A glutamate on a helix of hydrogenase 3 maturation protease, from Pseudomonadota, faces three charged side chains of the starting nanobody. All structures and binding effects here are computed, however plausible, and none has been measured.

Target: MTGVIFTVGNSLMGDDGAGPLLAELLEANPAAGWSVIDGGATPENVMHCVRAENPDRVLLIDAADMQLPPGTVCRIEEADVAKQFLITTHAIPLDILIASLRETVPLVTFVGIQPAVVTFYGEMTPSVKAGVEGLHRSLIQETNPDDLPTVAERHEEKSVTEV

Starting nanobody: QVQLQESGGGLVQAGGSLRLSCAASGTSFYILKMGWYRQAPGKEREFVATIELFGFTNYADSVKGRFTISRDNAKNTVYLQMNSLKPEDTAVYYCAVKVLKAGFGSPPEDYWGQGTQVTVSS

This is the structural model for those sequences.
Amino acid sequence: MTGVIFTVGNSLMGDDGAGPLLAELLEANPAAGWSVIDGGATPENVMHCVRAENPDRVLLIDAADMQLPPGTVCRIEEADVAKQFLITTHAIPLDILIASLRETVPLVTFVGIQPAVVTFYGEMTPSVKAGVEGLHRSLIQETNPDDLPTVAERHEEKSVTEV
Amino acid sequence: QVQLQESGGGLVQAGGSLRLSCAASGTSFYILKMGWYRQAPGKEREFVATIELFGFTNYADSVKGRFTISRDNAKNTVYLQMNSLKPEDTAVYYCAVKVLKAGFGSPPEDYWGQGTQVTVSS
Repeated sequence: MTGVIFTVGNSLMGDDGAGPLLAELLEANPAAGWSVIDGGATPENVMHCVRAENPDRVLLIDAADMQLPPGTVCRIEEADVAKQFLITTHAIPLDILIASLRETVPLVTFVGIQPAVVTFYGEMTPSVKAGVEGLHRSLIQETNPDDLPTVAERHEEKSVTEV
Repeated sequence: QVQLQESGGGLVQAGGSLRLSCAASGTSFYILKMGWYRQAPGKEREFVATIELFGFTNYADSVKGRFTISRDNAKNTVYLQMNSLKPEDTAVYYCAVKVLKAGFGSPPEDYWGQGTQVTVSS
């Protein structure tokens, strides 16, 4: 299998730079079997680059409000996208981007990174940076992305640990 | 519901041109892909061309270089410019759209037009 890691976000907007940071890390230290395309704030404008690689799978990476602790990394299922995550900083809804990718890509996985702060010219928070670095390490180590916890699984963990 | 209105078919001499149009109307939706299929008498319906929301096009080999598909996203309308028409292009041409209609997580749905006749005389 060959894959593309397709990142989304705005590096000028604090934790919304999570995707772009992952792309930078992967450019410097690639994961075997993955190429990276940084979609920035307007990923629809670079969709042609993803199509040209004709990948077997795409990991779509974006900061997403999953109502979890900052820096948490989750696989986001379609039900979660439809009902739980409506806050984005880019021009097109991610469900539309995902549906368009699935026209030619057999396996599209959405991976969210929980932000703490999204502000103009803000720095990325340490927890989000750690989350991105952790995801990068797991990809280098060839961990199957399908082994990432879902949003629902992370919320179950949160409920068990509440006092 | 999505409703499709096709137009632009008719009779034309070989070597001529026609432009088909298909407008999609209805409640709020995104049209992920629009396209044209055709069916000649006694044959199976065959793919002609598609265009996706972000502009990606695909054409059947039999029409490449002669037909051009385009879309106007503001009007939810797809066009098929058919040049250098041949008698073997004679068929009923069907508009088809793939839409994302209900909230997130709903599968895309396909809708088909009633068809418009294109006849190319020799």

Numbering runs sequentially along each chain, not by an antibody scheme, so that glutamate is target E103. Edited residues always belong to the binder, and the residues they touch belong to the target. Each design is made from and compared with the current lead, initially the starting nanobody. Edits carry forward only when the lead changes.

## Design 1

In CDR1, K33 forms a salt bridge with target E103. In CDR2, F56 rests against M47, H48 and R51. Is the K33R, F56G variant predicted to bind more strongly?

Prediction: No, it appears to bind far more weakly. No reliable pose emerges, so neither edit can be singled out.

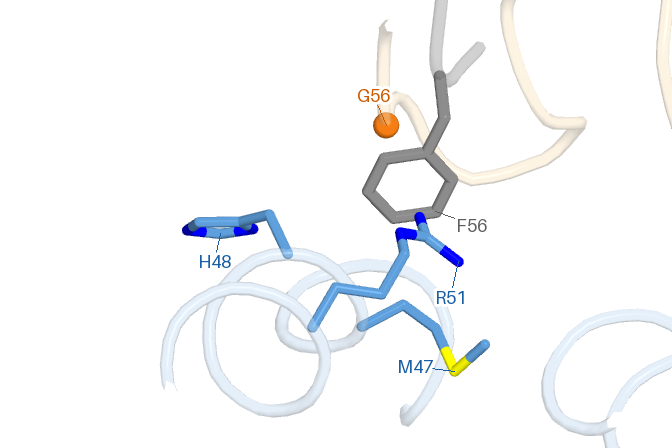
F56G near target M47, H48 and R51, with the old side chain gray, the new orange and the target blue. These views use one predicted model apiece and draw its polar contacts as dashes; the description keeps to bonds found in a majority of the models.

## Design 2

E52 in CDR2 pairs with target R51 but lies near the like-charged E103. F104 in CDR3 touches V81 and D95. Does the binder do better with E52L and F104W?

Prediction: No, worse. Its placement is uncertain, though leucine necessarily gives up the salt bridge.

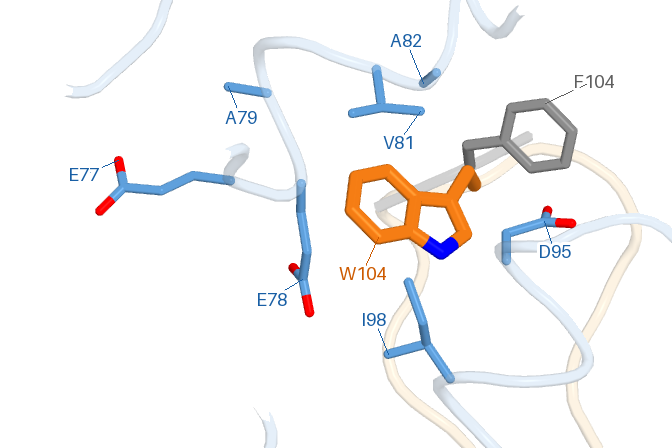
F104W near target V81, D95 and I98.

## Design 3

Binder E52 and F104 have those same partners, while G105 grazes E78. Are E52D, F104Y and G105A likely to hurt the interaction?

Prediction: Yes, badly. Aspartate shortens the acid's reach and tyrosine adds a polar tip, but without a dependable pose the cause stays open.

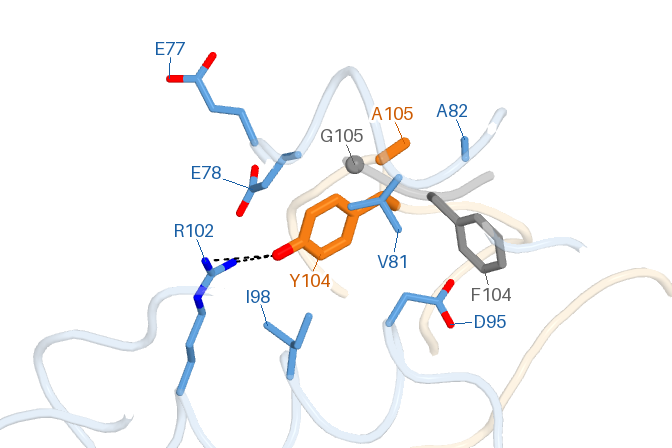
F104Y and G105A near target E78, V81 and D95.

## Design 4

Binder F56 lies by target R51, and F104 by V81 and D95. Do F56G and F104W improve affinity?

Prediction: No, affinity drops. One ring disappears and another grows, and no trustworthy pose separates their effects.

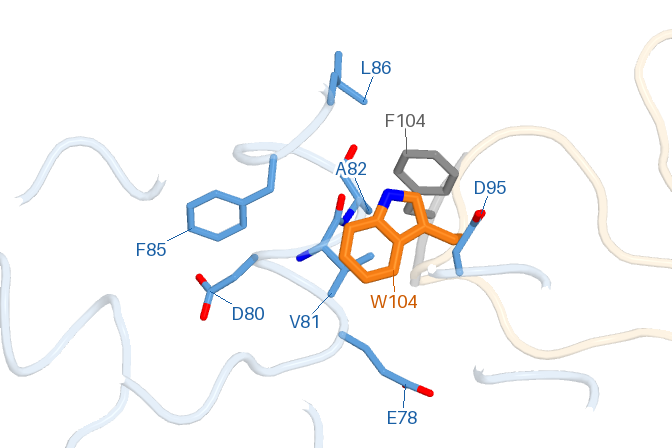
F104W laid onto the earlier pose, near target V81, L86 and D95.

## Design 5

In CDR3, K98 pairs with target E103, G103 has no steady partner, and F104 touches V81 and D95. Is the K98H, G103M, F104V variant predicted to bind more strongly?

Prediction: No, it appears to bind more weakly. The pose is unresolved, but histidine, being mostly neutral, may replace lysine poorly.

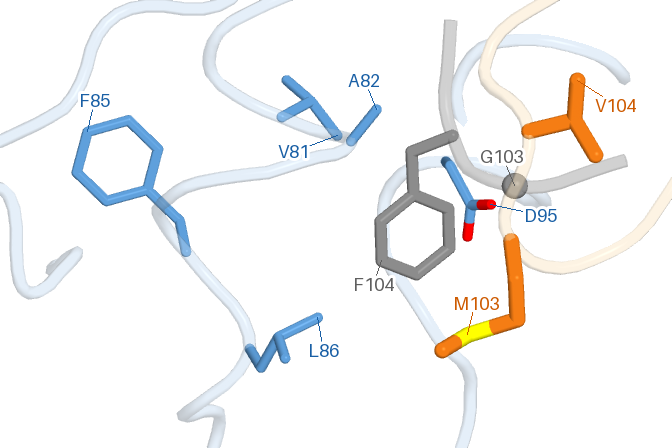
F104V and G103M laid onto the earlier pose, near target V81 and D95.

## Design 6

Binder E52 pairs with target R51, while nearby G55 makes no lasting contact. Does the binder do better with E52L and G55S?

Prediction: No, worse. With no credible pose, contacts cannot explain the drop.

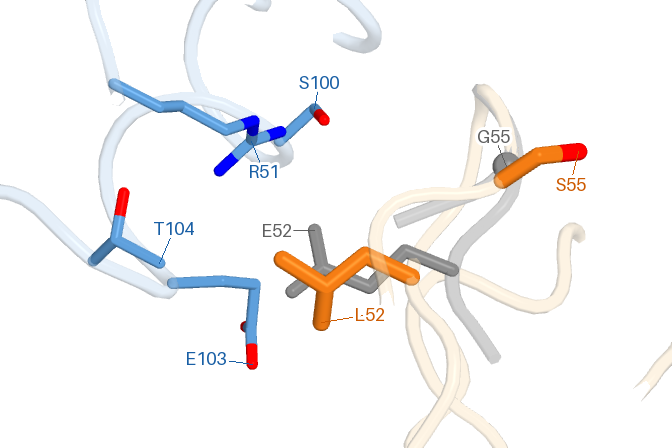
E52L and G55S near target R51 and E103.

## Design 7

Binder K98 pairs with target E103, L100 lies against D95 and I96, and A102 has no steady partner. Are K98R, L100K and A102P likely to hurt the interaction?

Prediction: No, they should help, and this becomes the current lead. R98 keeps the salt bridge. K100 adds one to D95 while lying along I96 and A99, and P102 brushes D95 and I96. The backbone of binder G103 now hydrogen-bonds to D95, binder F54 and F104 reach L97 and F110 respectively, and E52 no longer crowds E103. Lysine plausibly suits a spot needing both a greasy stem and a positive tip, though no edit is isolated.

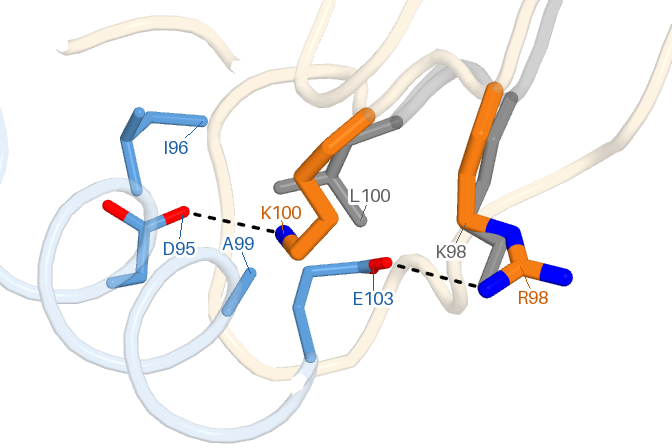
L100K and K98R near target D95, I96, A99 and E103.

## Design 8

Binder K100 and the G103 backbone both hold target D95. Do K100P and G103S improve affinity?

Prediction: No, affinity drops sharply, and the pose becomes uncertain. Proline removes the charge and may distort the loop.

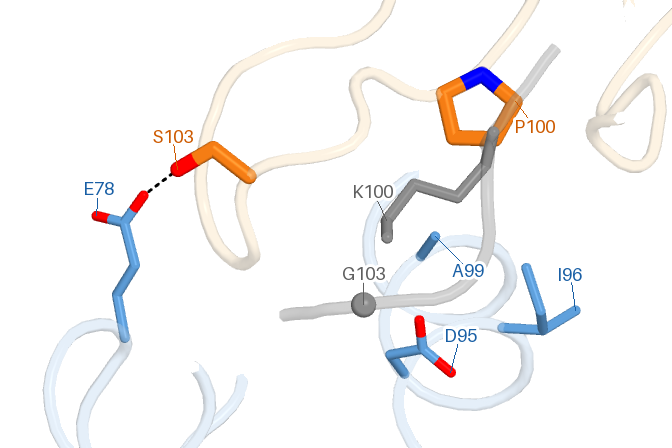
K100P and G103S near target D95, I96 and A99.

## Design 9

Binder E52 and R98 form salt bridges with R51 and E103 respectively. Is the E52Q, R98H variant predicted to bind more strongly?

Prediction: No, it appears to bind more weakly. Both bridges become hydrogen bonds, while binder F56 leaves M47 and F104 leaves E78. Weaker attraction to target E103 would fit both histidine designs, though neither tests histidine alone.

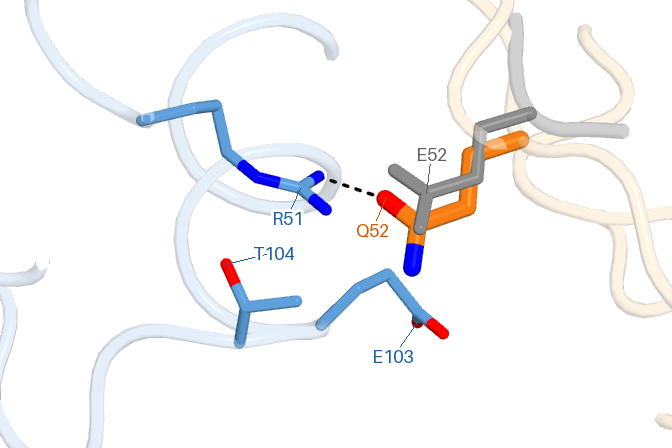
E52Q near target R51, E103 and T104.

## Design 10

F54 in CDR2 nestles among target E44, M47, I92, L97 and S100, and the G103 backbone bonds to D95. Does the binder do better with F54L and G103A?

Prediction: No, much worse. No pose is dependable, but leucine may underfill the space the ring occupied.

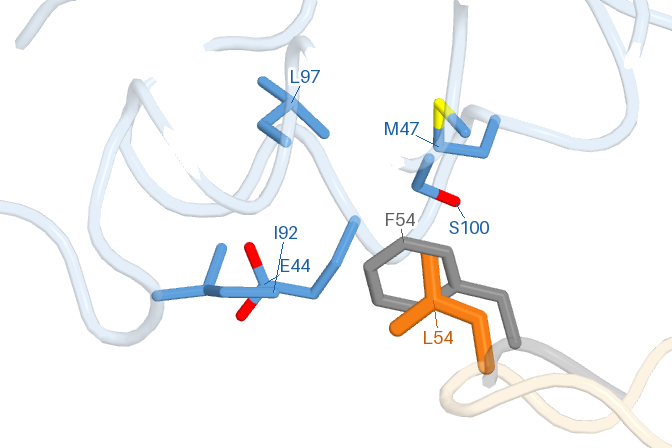
F54L near target E44, M47, I92, L97 and S100.

## Design 11

In the current lead, E52 still pairs with target R51 and G55 has no steady partner. Are E52L and G55S likely to hurt the interaction here?

Prediction: No, they should help, and this becomes the current lead. L52 lies against R51 and E103, probably using their hydrocarbon stems. S55 finds no lasting contact, while binder F56 leaves M47 and H48, and F104 leaves E78. The same pair hurt in design 6, so its benefit appears to depend on the remodelled CDR3.

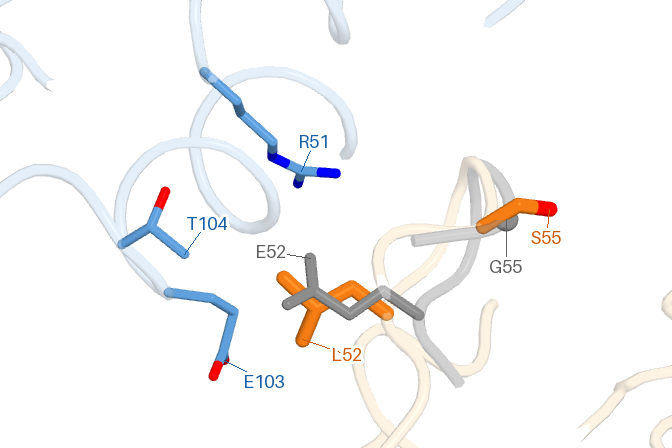
E52L and G55S near target R51, E103 and T104.

## Design 12

The binder's G103 backbone bonds to D95, and F104 now sits among V81, I87, L94, D95, I98 and F110. Do G103R and F104W improve affinity?

Prediction: Yes, affinity improves, making this the current lead. Both positions keep their partners, and binder P102 settles against I96. The larger ring may fill this mostly hydrophobic pocket better, although it did not rescue designs 2 and 4. R103 shows no salt bridge.

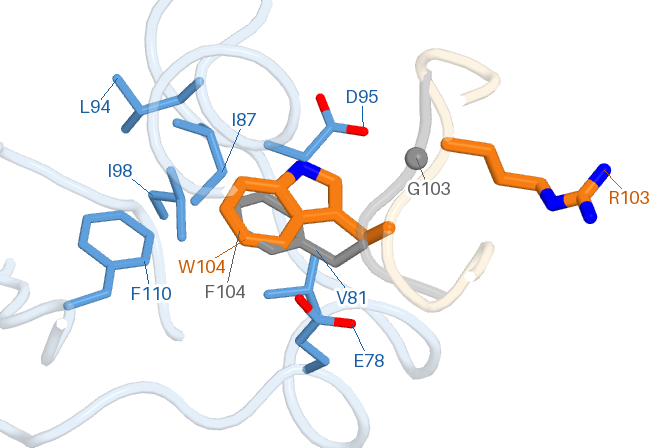
F104W and G103R near target V81, I87, L94, D95, I98 and F110.

## Design 13

Binder P102 touches P93 and I96, and W104 occupies the pocket. Is the P102A, W104F variant predicted to bind more strongly?

Prediction: No, it appears to bind far more weakly. A102 keeps both partners and binder F56 gains T104, but F104 reaches only V81, L86 and D95. Losing L94, I98 and F110 points to the smaller ring as the likelier cause.

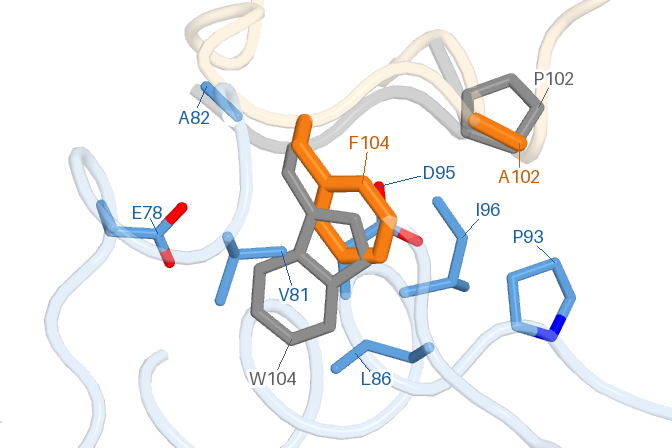
W104F and P102A near target V81, L86, P93, D95 and I96.

## Design 14

Binder L52 touches R51 and E103, P102 touches P93 and I96, and W104 fills the pocket. Does the binder do better with L52D, P102G and W104F?

Prediction: No, much worse. The pose is unreliable, but all three edits shed hydrophobic surface, which may add up.

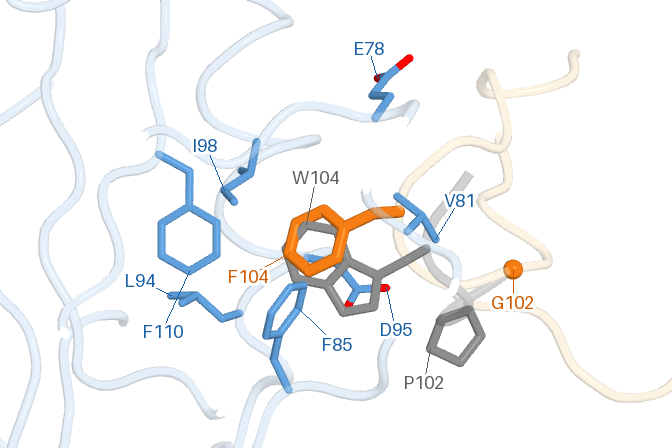
W104F and P102G near target V81, L94, I98 and F110.

## Design 15

L32 in CDR1 touches target A99 and S100, L52 touches R51 and E103, and the R103 backbone bonds to D95. Are L32E, L52D and R103K likely to hurt the interaction?

Prediction: Yes, severely. No convincing pose remains, and two new acids near target E103 may be repelled.

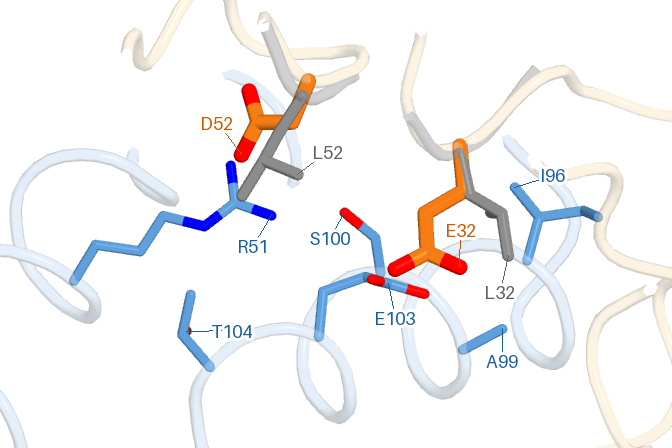
L32E and L52D laid onto the earlier pose, near target R51, A99, S100 and E103.

## Design 16

F29 in CDR1 has no steady partner, F56 now touches only R51, and P102 touches P93 and I96. Do F29D, F56G and P102A improve affinity?

Prediction: Yes, affinity improves, giving a new current lead. D29 stays free, G56 skims R51, and A102 keeps both partners. The backbones of binder F54 and S55 now hydrogen-bond to R51, F54 gains I96, and L32 leaves S100. Removing a ring that had already lost most of its partners may let CDR2 settle closer, unlike in designs 1 and 4.

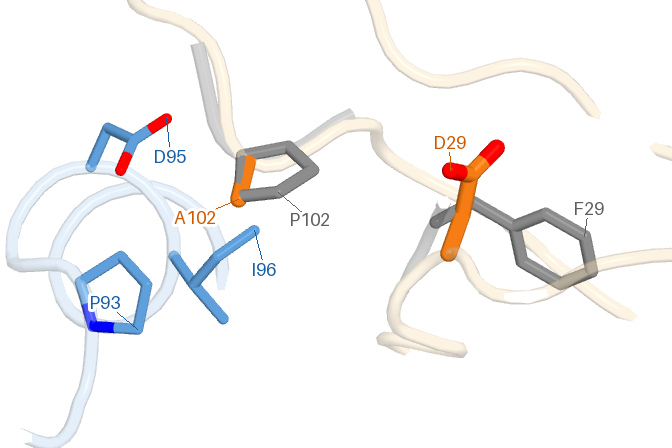
P102A and F29D, with target P93, D95 and I96.

## Design 17

L53 in CDR2 grazes target I96, and A102 touches P93 and I96. Is the L53W, A102S variant predicted to bind more strongly?

Prediction: No, it appears to bind far more weakly. W53 presses against I96, and S102 trades P93 for a hydrogen bond to D95. Binder F54 loses I96, L97 and its bond to R51, suggesting that the bulky neighbour displaces it.

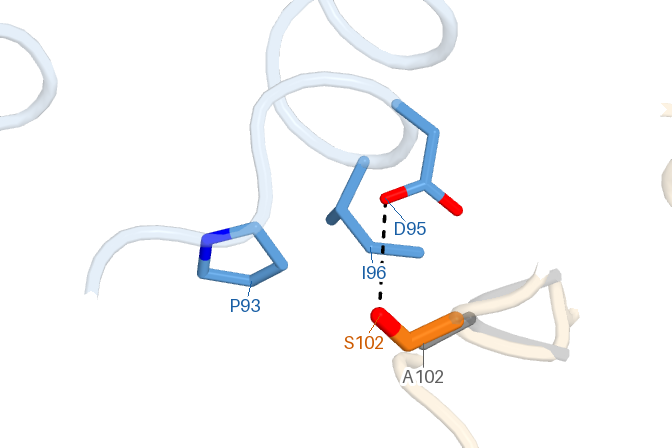
A102S near target P93, D95 and I96.

## Design 18

Binder S55 hydrogen-bonds to R51 and the H48 backbone, A102 touches P93 and I96, and W104 fills the pocket with its backbone bonded to D95. Does the binder do better with S55G, A102P and W104F?

Prediction: No, worse. P102 keeps both partners, but G55 loses both bonds, F104 loses L86 and the D95 bond, and binder F54 leaves L97. Loosening in either loop could be responsible.

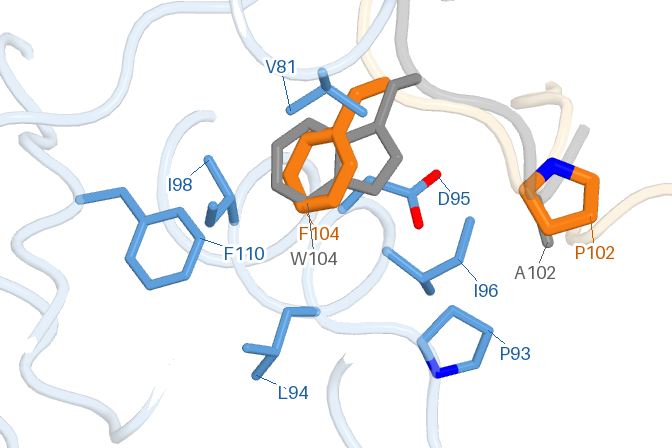
W104F and A102P near target V81, P93, D95, I96 and F110.

## What the target wants

Design 16 is the overall best, with a confidently modelled interface and far stronger predicted binding than the start. It carries F29D, E52L, G55S, F56G, K98R, L100K, G103R and F104W.

Final nanobody: QVQLQESGGGLVQAGGSLRLSCAASGTSDYILKMGWYRQAPGKEREFVATILLFSGTNYADSVKGRFTISRDNAKNTVYLQMNSLKPEDTAVYYCAVRVKKARWGSPPEDYWGQGTQVTVSS

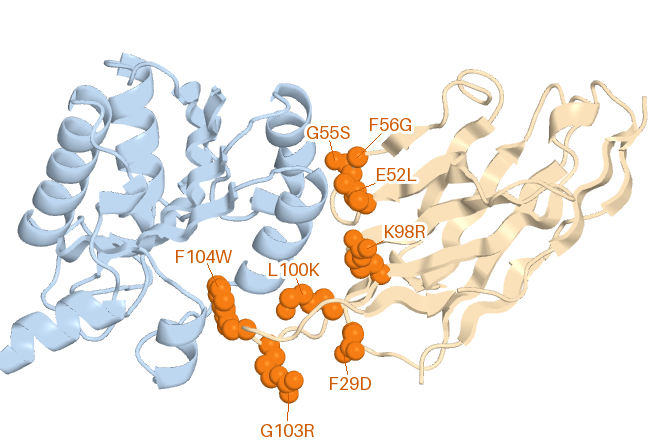
The final complex, with the target pale blue, the binder pale orange and changed side chains as orange spheres.

The predictions favor two aromatic anchors on the binder: F54 by target M47, I96 and L97, and W104 among V81, L86, L94, I98 and F110. They favor positive side chains facing the target's acids, with K33 and R98 at E103 and K100 at D95. Binder Y30, L32 and alanine or proline at 102 cover the nonpolar strip of P93, I96 and A99.

Once CDR3 is remodelled, the predictions favor L52, S55 and G56 around target R51, which is held by backbone hydrogen bonds. They disfavor shrinking either anchor, removing the positive charges, adding bulk at binder 53, or putting acids at binder 32 and 52 in the mature interface. Every edit was tested alongside others, so these preferences are inferences that depend on the surrounding loops.